Target, an N-terminal phage integrase SAM-like domain-containing protein from Bacillota (possibly one domain of a longer chain): MRDFLKIFVNLYGTSKWSPSTFSSKVSSIENYINPIIGDWKLNEITTKGLSKYYNDLLSVPEVPRSNRKATGRCVQPANIKKIHDIIRCALNQAIRWE
Starting binder, a nanobody of 121 residues: EVQLVESGGGLVQAGGFLRLSCELRGSTVSKYSVAWFRQAPGKEREFVAGMRKIIIYDEFVKGRFTISRDNAKSTVYLQMSSLKPEDTAIYFCARAEPGRSLRNEEEYDYWGRGTQVTVSS

The predicted pose of the binder on its target:
Amino acid sequence: MRDFLKIFVNLYGTSKWSPSTFSSKVSSIENYINPIIGDWKLNEITTKGLSKYYNDLLSVPEVPRSNRKATGRCVQPANIKKIHDIIRCALNQAIRWE
Amino acid sequence: EVQLVESGGGLVQAGGFLRLSCELRGSTVSKYSVAWFRQAPGKEREFVAGMRKIIIYDEFVKGRFTISRDNAKSTVYLQMSSLKPEDTAIYFCARAEPGRSLRNEEEYDYWGRGTQVTVSS
């Protein structure tokens, strides 16, 4: 997962995303995706496994924005949807490139 | 040159608490991934808790253990409460570069020697 996301960001992201969108998605990958599922093998990723990962995120304290203090609030459903959209787009692109 | 030194282990009765410390000598702690693992006799080493920007716990210890850090002291802590005999193990701290999986022991570069925790019934 982590190695593919690096390729995805460098090829797809640089051509498709504005600078602000690029920075936001890279931050989500570094903060929430790679530390938890970055070592997952692409051919072993399942819908059930991803659903568990998204549910587990609800118990993870959110990372504060760079100019804000930690609130102790957990990752919100809206942030999980953004994370899901990144993963879905990356996995769809993996199919097209393979 | 990087050394991780655990301390704070010992013998405690079930229901008790301990605080483990891990000093990172020759390294800062703030930018790295850090974790606690444990190994009971005759068993494989298992993940306990890990952090960088997020914190994750193994399900068995969630709600009982708290990982934290003090950047000024280059120290990582594991606060353990409601201890059970099943928590008896050698506890290791570890450090990895940012962006690695917190649960995967193979992704950690530096390890301490471990500190023994024994929980008696």
């Amino acid at each position: 997962m982590r190695d593919f996301l690096k390729i995805f960001v460098n090829l797809y992201g640089t051509s498709k995303w504005s600078p602000s969108t690029f920075s936001s998605k890279v931050s989500s990958i570094e903060n929430y995706i790679n530390p938890i599922i970055g070592d997952w093998k692409l051919n072993e990723i399942t819908t059930k496994g991803l659903s568990k990962y998204y549910n587990d995120l609800l118990s993870v304290p959110e990372v504060p924005r760079s100019n804000r203090k930690a609130t102790g609030r957990c990752v919100q459903p809206a942030n999980i949807k953004k994370i899901h959209d990144i993963i879905r787009c990356a996995l769809n692109q993996a199919i097209r490139w393979e | 040159e990087v050394q991780l030194v655990e301390s704070g282990g010992g013998l405690v009765q079930a229901g008790g608490f301990l605080r483990l410390s891990c000093e990172l000598r020759g390294s800062t702690v703030s930018k790295y991934s850090v974790a606690w693992f444990r190994q009971a006799p005759g068993k494989e080493r298992e993940f306990v808790a890990g952090m960088r920007k997020i914190i994750i716990y193994d399900e068995f210890v969630k709600g009982r253990f708290t990982i934290s850090r003090d950047n000024a002291k280059s120290t990582v802590y594991l606060q353990m409460s409601s201890l059970k005999p099943e928590d008896t193990a050698i506890y290791f701290c570890a450090r990895a570069e940012p962006g690695r999986s917190l649960r995967n022991e193979e992704e950690y570069d530096y390890w301490g020697r471990g500190t023994q925790v024994t929980v008696s019934s």

Residues are numbered sequentially along each chain, so the nanobody numbers follow no antibody scheme. All structures and outcomes here are computed, not measured: the effects described are what a structure prediction model expects, and real binding may differ.

The site on the target mixes greasy and polar ground. Tyr32, Pro35, Ile36, Val60, Pro61 and Val63 supply a largely hydrophobic surface. Nearby lie Arg2, which is positively charged, Asp39, which is negatively charged, and the polar Asn31, Asn34 and Ser59. In the starting model, the nanobody's CDR2 covers the hydrophobic part: its Ile54 touches the target's Tyr32, Pro35, Ile36 and Val60, its Ile56 touches Ile36, and its Lys53 rests against Val63. CDR3 handles the rest. Its Ser101 and Asn104 hydrogen-bond to the target's Asp39, its Leu102 pairs backbone to backbone with Pro35, and its Glu107 forms a salt bridge with Arg2.

Each round below mutates the parent sequence, meaning the best design so far, and is compared with it.

The first round tests p.Ser101Glu/p.Leu102Ile in CDR3. Ser101 hydrogen-bonds to the target's Asp39 and lies against it, while Leu102 touches Pro35 and shares a backbone hydrogen bond with it. Predicted binding is strongly reduced, and the parent sequence stays. The model gives no reliable placement for either new residue. Glutamate would bring a negative charge towards the negative Asp39, which may contribute.

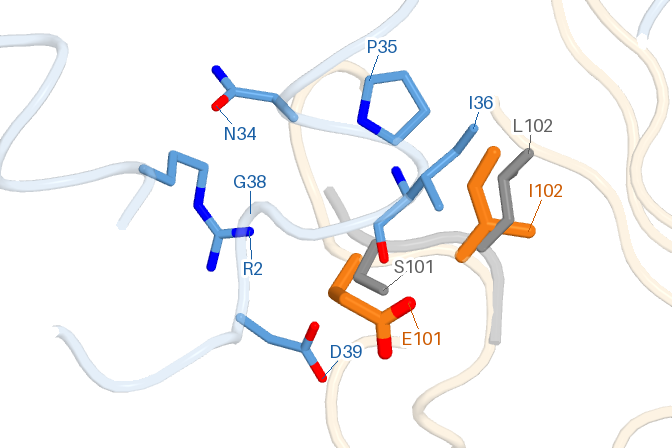
Close-up of p.Ser101Glu/p.Leu102Ile laid onto the earlier pose, with the old side chains gray, the new ones orange and target residues including Asn34, Pro35 and Asp39 blue. These views use one predicted model apiece and draw its polar contacts as dashes; the discussion ignores those that don't recur across predictions.

The second round combines p.Arg100Tyr/p.Leu102Pro. Arg100, in CDR3, makes only marginal contact with the target's Arg2, Asn34 and Pro35; Leu102 has the backbone bond and contact with Pro35 already described. The mutant is predicted to destabilize the complex badly, so the parent is kept. Neither new side chain can be placed with confidence. Proline has no backbone N–H, so it may be a poor stand-in where a backbone hydrogen bond matters.

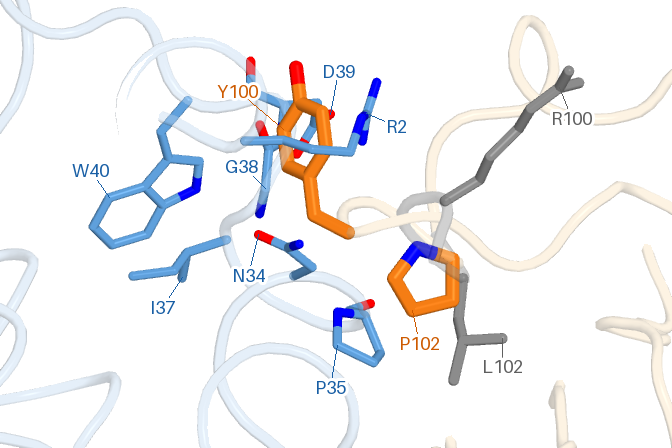
Close-up of p.Arg100Tyr/p.Leu102Pro laid onto the earlier pose, with target residues including Arg2, Asn34, Pro35 and Asp39.

The third round makes p.Arg100Tyr alone, exchanging a long, positively charged side chain for an aromatic one at that lightly used position. Predicted affinity is lower, though the drop is less severe than in the two rounds before, and the parent sequence is unchanged. The pose of Tyr100 is uncertain, and the old residue's slight contacts don't explain the loss.

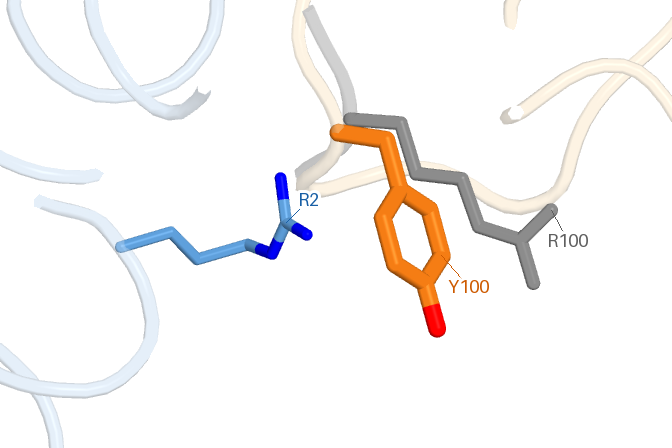
Close-up of p.Arg100Tyr beside the target's Arg2.

The fourth round is p.Leu102Gly/p.Asn104Val. Leu102 lies against the target's Pro35 and Asn104 hydrogen-bonds to Asp39. The modelled interaction becomes far weaker, and the mutant is dropped. No dependable contacts can be read for it. Glycine has no side chain to cover Pro35, and valine cannot replace asparagine's side-chain hydrogen bond, so either change could plausibly hurt.

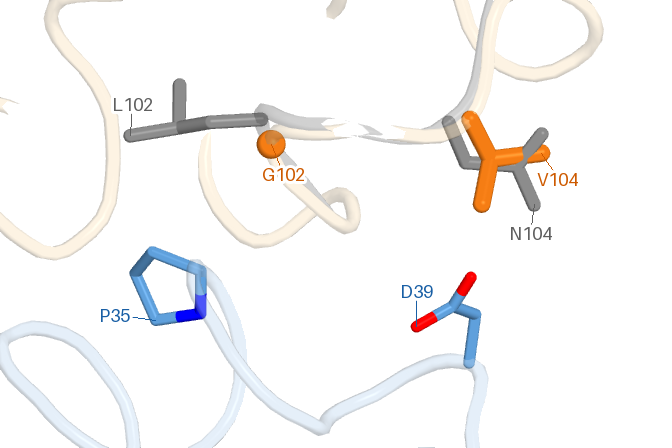
Close-up of p.Leu102Gly/p.Asn104Val laid onto the earlier pose, with the target's Pro35 and Asp39.

The fifth round joins the two loops with p.Ile54Leu/p.Leu102Tyr. In CDR2, Ile54 touches the target's Tyr32, Pro35, Ile36 and Val60; in CDR3, Leu102 sits on Pro35. Predicted binding is improved, and the double mutant becomes the new parent sequence. Leu54 now touches Val63 as well as Tyr32, Ile36 and Val60, but no longer Pro35. Tyr102 keeps both the backbone bond and the contact with Pro35. Elsewhere, the binder's Ile56 reaches Val60, its Lys62 hydrogen-bonds to Ser59, and its Ser101 hydrogen-bonds to the backbone of Asn34. Both new side chains suit a hydrophobic surface, but the round cannot say which one matters more.

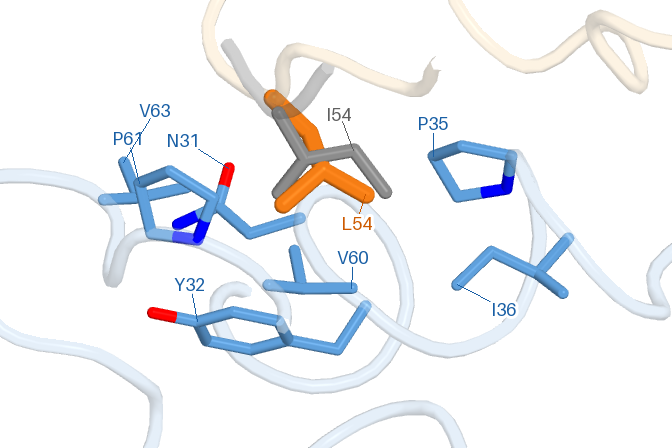
Close-up of p.Ile54Leu with target residues including Tyr32, Pro35, Ile36, Val60 and Val63.

The sixth round tries p.Leu54His/p.Asn104Tyr. Leu54 sits among the target's Tyr32, Ile36, Val60 and Val63, while Asn104 hydrogen-bonds to Asp39 and rests against it. The pair is predicted to weaken binding greatly, and the parent remains. The mutant's contacts are unresolved. Histidine is more polar than leucine and so probably a poorer match for the hydrophobic patch, though the tyrosine may share the blame.

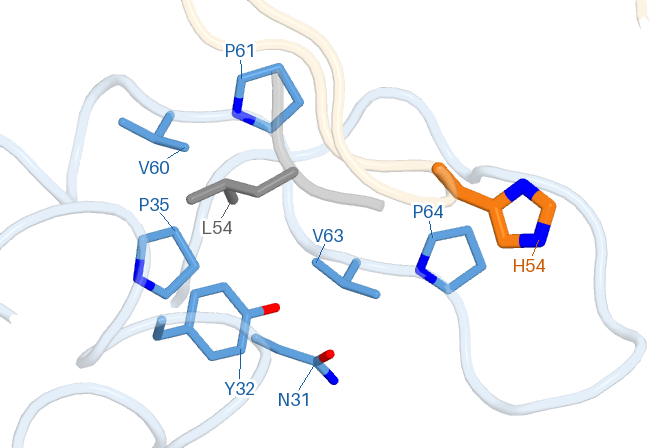
Close-up of p.Leu54His laid onto the earlier pose, with target residues including Tyr32, Pro35, Val60 and Val63.

The seventh round is p.Leu54Met/p.Gly99Ala. Leu54 holds the same hydrophobic contacts, and Gly99, in CDR3, uses its backbone to hydrogen-bond to the target's Arg2. Predicted affinity is much lower, and the parent sequence stands. The new residues have no trustworthy positions. Methionine is also hydrophobic, so loss of greasy character is not an obvious cause, and the contacts leave the result unexplained.

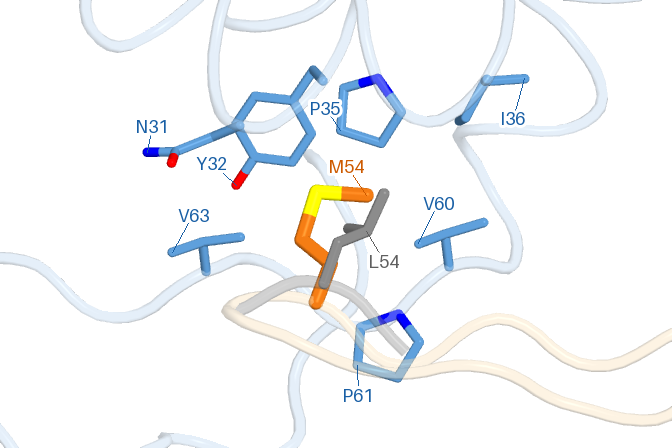
Close-up of p.Leu54Met laid onto the earlier pose, with target residues including Tyr32, Ile36, Val60 and Val63.

The eighth round makes p.Ser101Thr/p.Tyr102Ile. Ser101 now hydrogen-bonds to Asp39 and to the backbone of the target's Asn34, Gly38 and Asp39; Tyr102 covers Pro35 and shares the backbone bond with it. The complex is predicted to be strongly destabilized, so nothing is carried forward. The model cannot settle either new side chain. Threonine keeps serine's hydroxyl but is bulkier, which might matter where serine is so closely engaged.

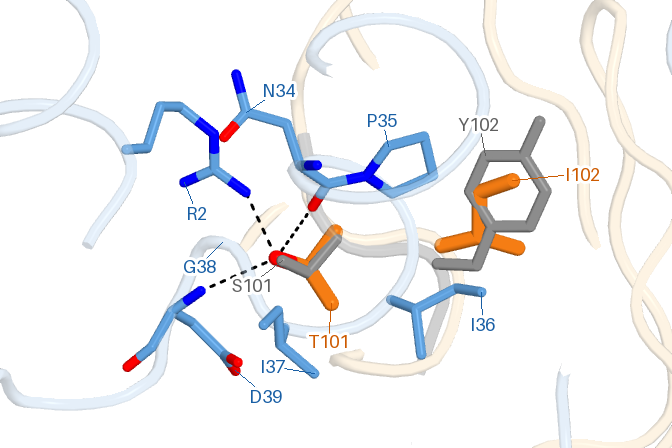
Close-up of p.Ser101Thr/p.Tyr102Ile with target residues including Asn34, Pro35, Gly38 and Asp39.

The ninth round is p.Tyr102Leu/p.Glu107Asp. The first mutation restores the starting leucine opposite the target's Pro35. The second shortens Glu107, which forms a salt bridge with Arg2 while sitting close to the like-charged Asp39. Predicted binding falls sharply, and the parent is retained. No firm contacts emerge for the pair. Aspartate keeps the negative charge but is shorter, so it may reach Arg2 less well.

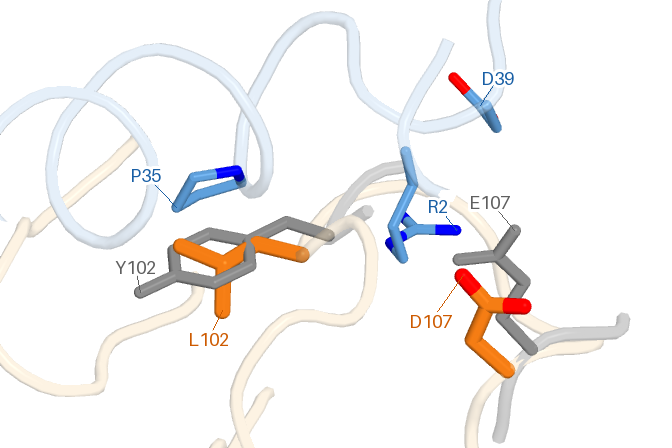
Close-up of p.Tyr102Leu/p.Glu107Asp with the target's Arg2, Pro35 and Asp39.

The tenth round combines p.Leu54Phe/p.Asn104Glu, changing the CDR2 residue on the hydrophobic patch and the CDR3 residue bonded to the target's Asp39. The modelled interaction is much weaker, and the parent sequence stays in place. Where the new side chains would go is unclear. A glutamate near Asp39 sets two negative charges close together, a likely penalty, although the bulkier phenylalanine could also contribute.

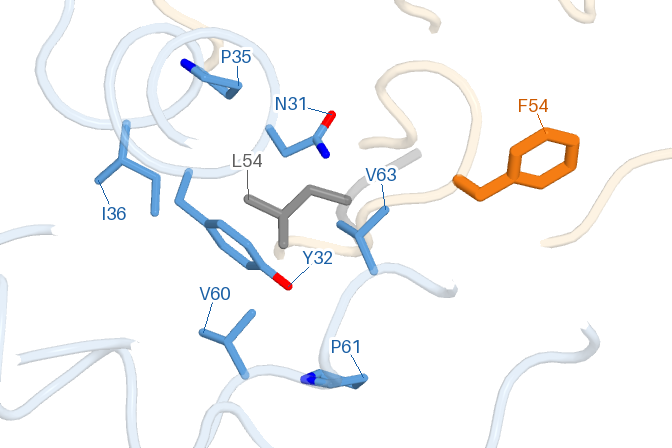
Close-up of p.Leu54Phe laid onto the earlier pose, with target residues including Tyr32, Ile36, Val60 and Val63.

The eleventh round returns to p.Arg100Tyr alone, now in a parent carrying Leu54 and Tyr102. Arg100 still has only light contact with the target's Arg2, Asn34 and Pro35. The mutation is predicted to weaken binding by a wide margin, and it is not kept. Tyr100 again lacks a reliable pose, and the contacts do not account for the size of the effect.

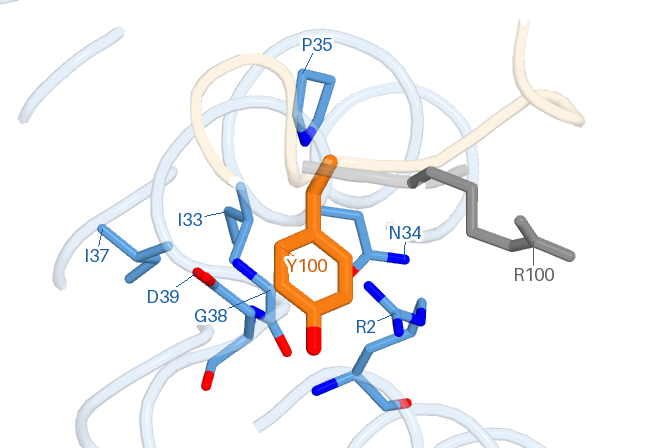
Close-up of p.Arg100Tyr laid onto the earlier pose, with target residues including Arg2, Asn34, Pro35 and Asp39.

The twelfth round tests p.Glu107Arg alone. Glu107 has its salt bridge with the target's Arg2 and its unfavorable neighbor Asp39. Predicted affinity drops heavily, leaving the parent as it was. Arg107 cannot be placed confidently. Reversing the charge gives up the attraction to Arg2 and adds a positive charge in a region that already holds the binder's Arg100, a plausible source of repulsion.

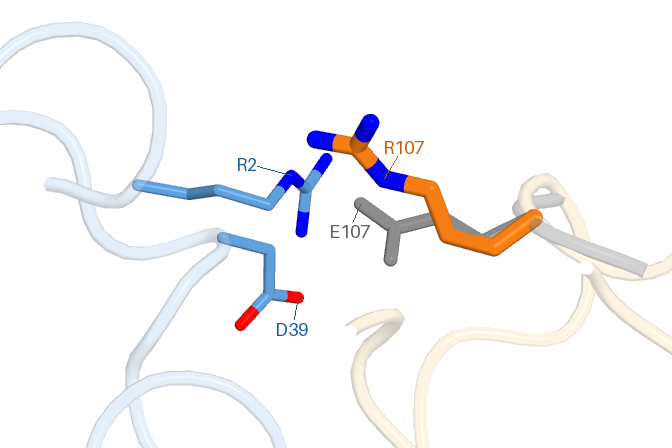
Close-up of p.Glu107Arg laid onto the earlier pose, with the target's Arg2 and Asp39.

The thirteenth round places a charge in CDR2 with p.Ile55Glu. Ile55 has only glancing contact with the target's Val60 and Pro61. The mutant is predicted to destabilize the complex strongly, and the parent is kept. Its interface is not resolved. A charged side chain is probably unwelcome beside this hydrophobic surface, even at a position with little direct contact.

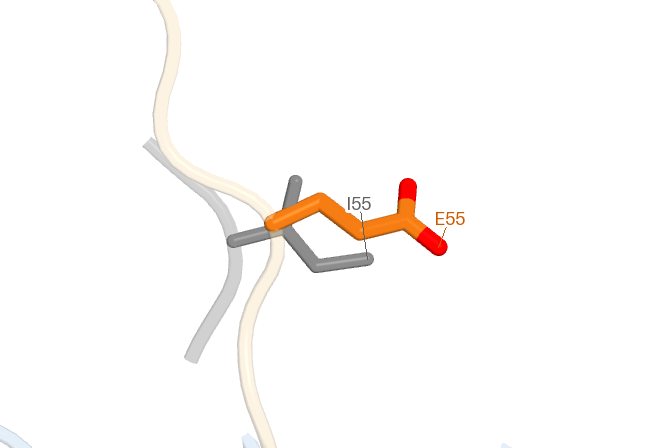
Close-up of p.Ile55Glu laid onto the earlier pose, with no target residue near enough to be drawn.

The fourteenth round brings together p.Arg100Tyr/p.Glu107Arg. Arg100 touches the target lightly; Glu107 pairs with Arg2 but lies near Asp39. Predicted binding is improved, and this pair enters the parent sequence. Tyr100 now hydrogen-bonds to the target's Arg2 and lies against both Arg2 and Asp39, while Arg107 forms a salt bridge with Asp39. The binder's Ser101 also shifts its bonding: its backbone now pairs with the backbone of Asn34 and hydrogen-bonds to Asp39, and its side chain bonds to the backbone of Ile36. Each mutation alone lowers predicted affinity in the previous parent, so the gain appears to depend on the combination. Opposite charges now meet at Asp39, which likely helps.

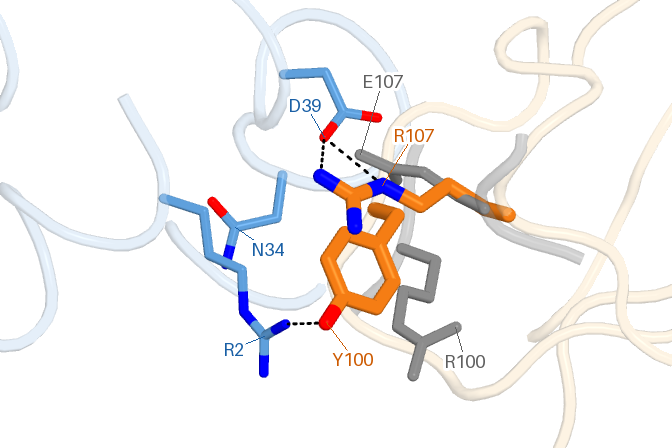
Close-up of p.Arg100Tyr/p.Glu107Arg with the target's Arg2, Asn34 and Asp39.

The fifteenth round makes p.Pro98Gln near the start of CDR3, where Pro98 just grazes the target's Arg2. The predicted loss of binding is large, and the parent remains unchanged. Gln98 has no dependable pose. So slight a contact does not explain the loss; proline's rigidity may help shape the loop, but that is only a possibility.

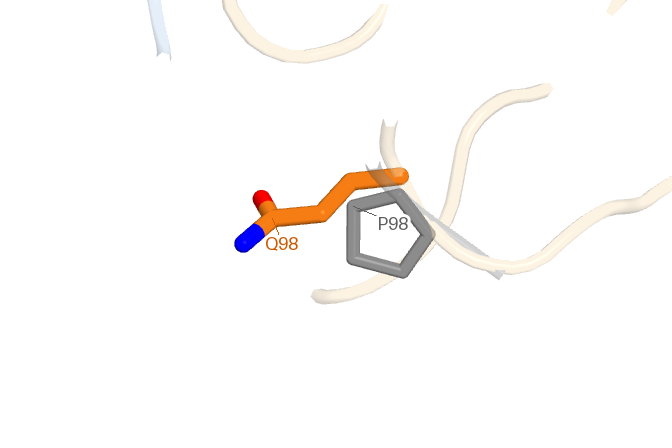
Close-up of p.Pro98Gln laid onto the earlier pose, with no target residue near enough to be drawn.

The sixteenth round is p.Pro98Phe/p.Tyr100Arg. Pro98 has its slight contact with Arg2, and Tyr100 has its hydrogen bond to Arg2 and its contacts with Arg2 and Asp39. Predicted binding is severely reduced, and the parent sequence holds. The model is unsure of both replacements. Arg100 would again share the region with Arg107 and the target's Arg2, so crowding of positive charge is a reasonable suspect, with Phe98 a possible second cause.

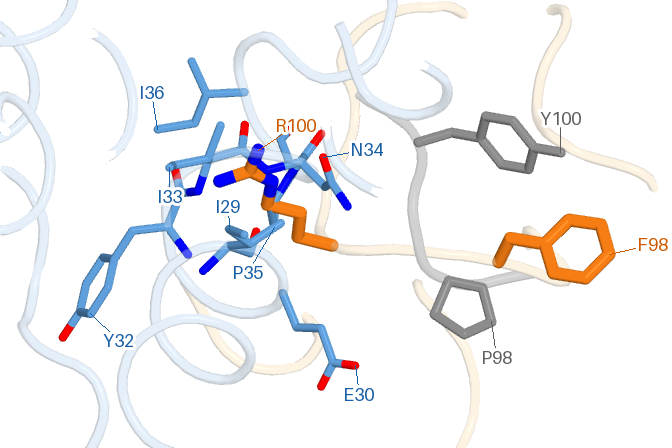
Close-up of p.Pro98Phe/p.Tyr100Arg laid onto the earlier pose, with target residues including Tyr32, Asn34, Pro35 and Ile36.

The seventeenth round makes p.Ile56Leu in CDR2. Ile56 touches the target's Ile36 and Val60. The mutation is predicted to strengthen binding, and it joins the parent sequence. Leu56 keeps Ile36 but gives up Val60, while the neighboring Leu54 regains contact with Pro35. As the only change, p.Ile56Leu earns the credit; a slightly different fit of two hydrophobic side chains may be the reason.

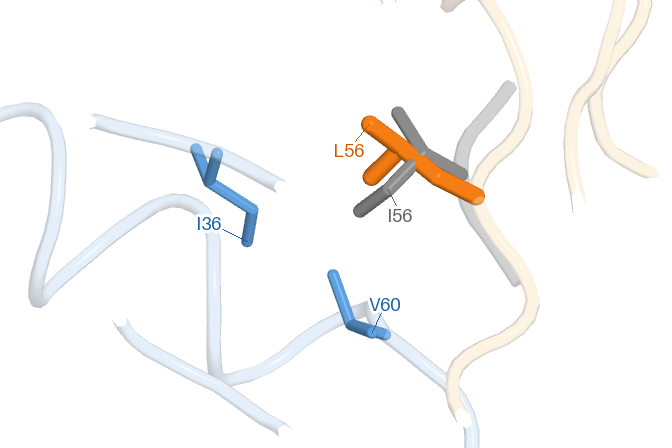
Close-up of p.Ile56Leu with the target's Ile36 and Val60.

The eighteenth round tests p.Arg52Asp/p.Arg107Tyr. Arg52, in CDR2, has no steady contact with the target, whereas Arg107 forms the salt bridge with Asp39. The complex is predicted to be greatly destabilized, and the parent stays. No convincing arrangement is found for the mutant. Tyrosine carries no positive charge to pair with Asp39, a probable cost, though the effect of Asp52 cannot be separated from it.

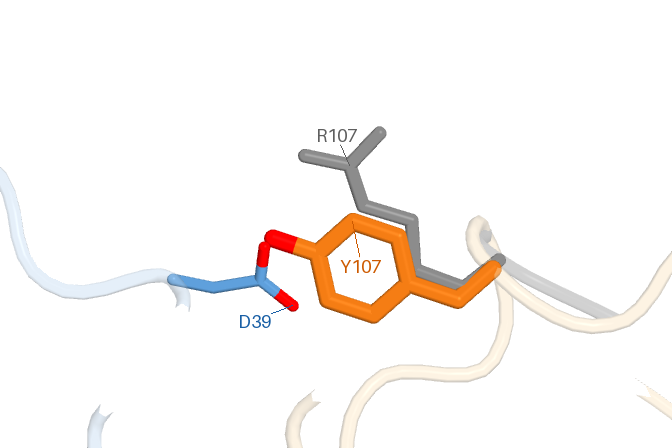
Close-up of p.Arg107Tyr laid onto the earlier pose, with the target's Asp39.

The nineteenth round is p.Ile55Met/p.Asn104Trp. Ile55 skims the target's Val60 and Pro61; Asn104 hydrogen-bonds to Asp39 and rests against it. Predicted affinity is far lower, and the pair is rejected. Neither residue settles into a credible position. Tryptophan is much larger than asparagine and may not fit in its place, but methionine's share is unknown.

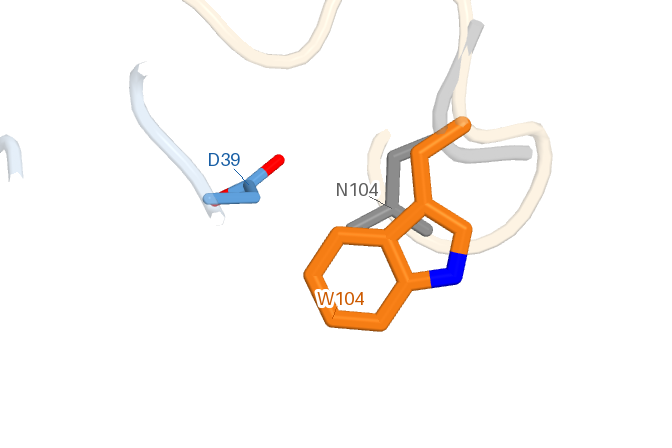
Close-up of p.Asn104Trp laid onto the earlier pose, with the target's Asp39.

The best design overall is therefore the parent left by the seventeenth round, which carries p.Ile54Leu/p.Ile56Leu/p.Arg100Tyr/p.Leu102Tyr/p.Glu107Arg. Its predicted binding is far better than that of the starting nanobody, though confidence in its modelled interface is only moderate.

Final binder: EVQLVESGGGLVQAGGFLRLSCELRGSTVSKYSVAWFRQAPGKEREFVAGMRKLILYDEFVKGRFTISRDNAKSTVYLQMSSLKPEDTAIYFCARAEPGYSYRNEERYDYWGRGTQVTVSS

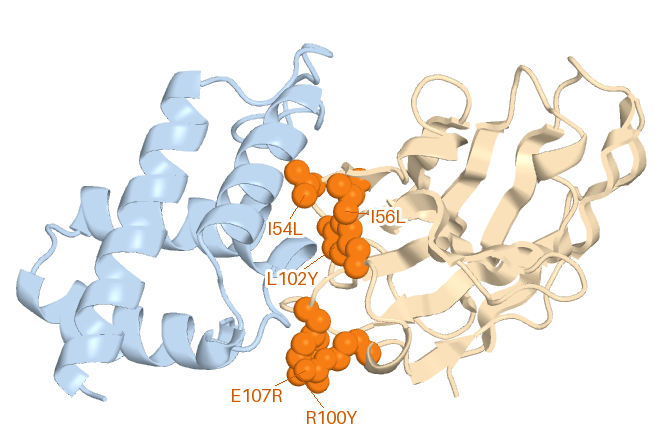
The whole final complex, with the target pale blue, the binder pale orange and the side chains that differ from the start shown as orange spheres.

For this target, the predictions favor a hydrophobic CDR2 and a precisely bonded CDR3. At binder positions 54 and 56, leucine is preferred, covering the target's Tyr32, Pro35, Ile36, Val60 and Val63. Histidine, methionine and phenylalanine at 54 all coincide with losses, but always beside a second mutation. Position 55 is best left as isoleucine: glutamate fails there alone, while methionine is tested only in a pair.

In CDR3, tyrosine at 102 is favored against Pro35; isoleucine, proline and glycine appear only in losing pairs, as does a return to leucine. Serine at 101 and asparagine at 104 are worth keeping for their hydrogen bonds around Asp39, since every replacement tried there accompanies a loss, though never alone. Pro98 also seems worth preserving, and Gly99 probably so.

Positions 100 and 107 are best treated together. The predictions favor tyrosine at 100 with arginine at 107, which sets a positive charge against Asp39 and an aromatic ring beside Arg2. Either change alone is predicted to hurt. The features to avoid are added negative charge near Asp39, crowded positive charge near Arg2, and polar or charged side chains facing the hydrophobic patch.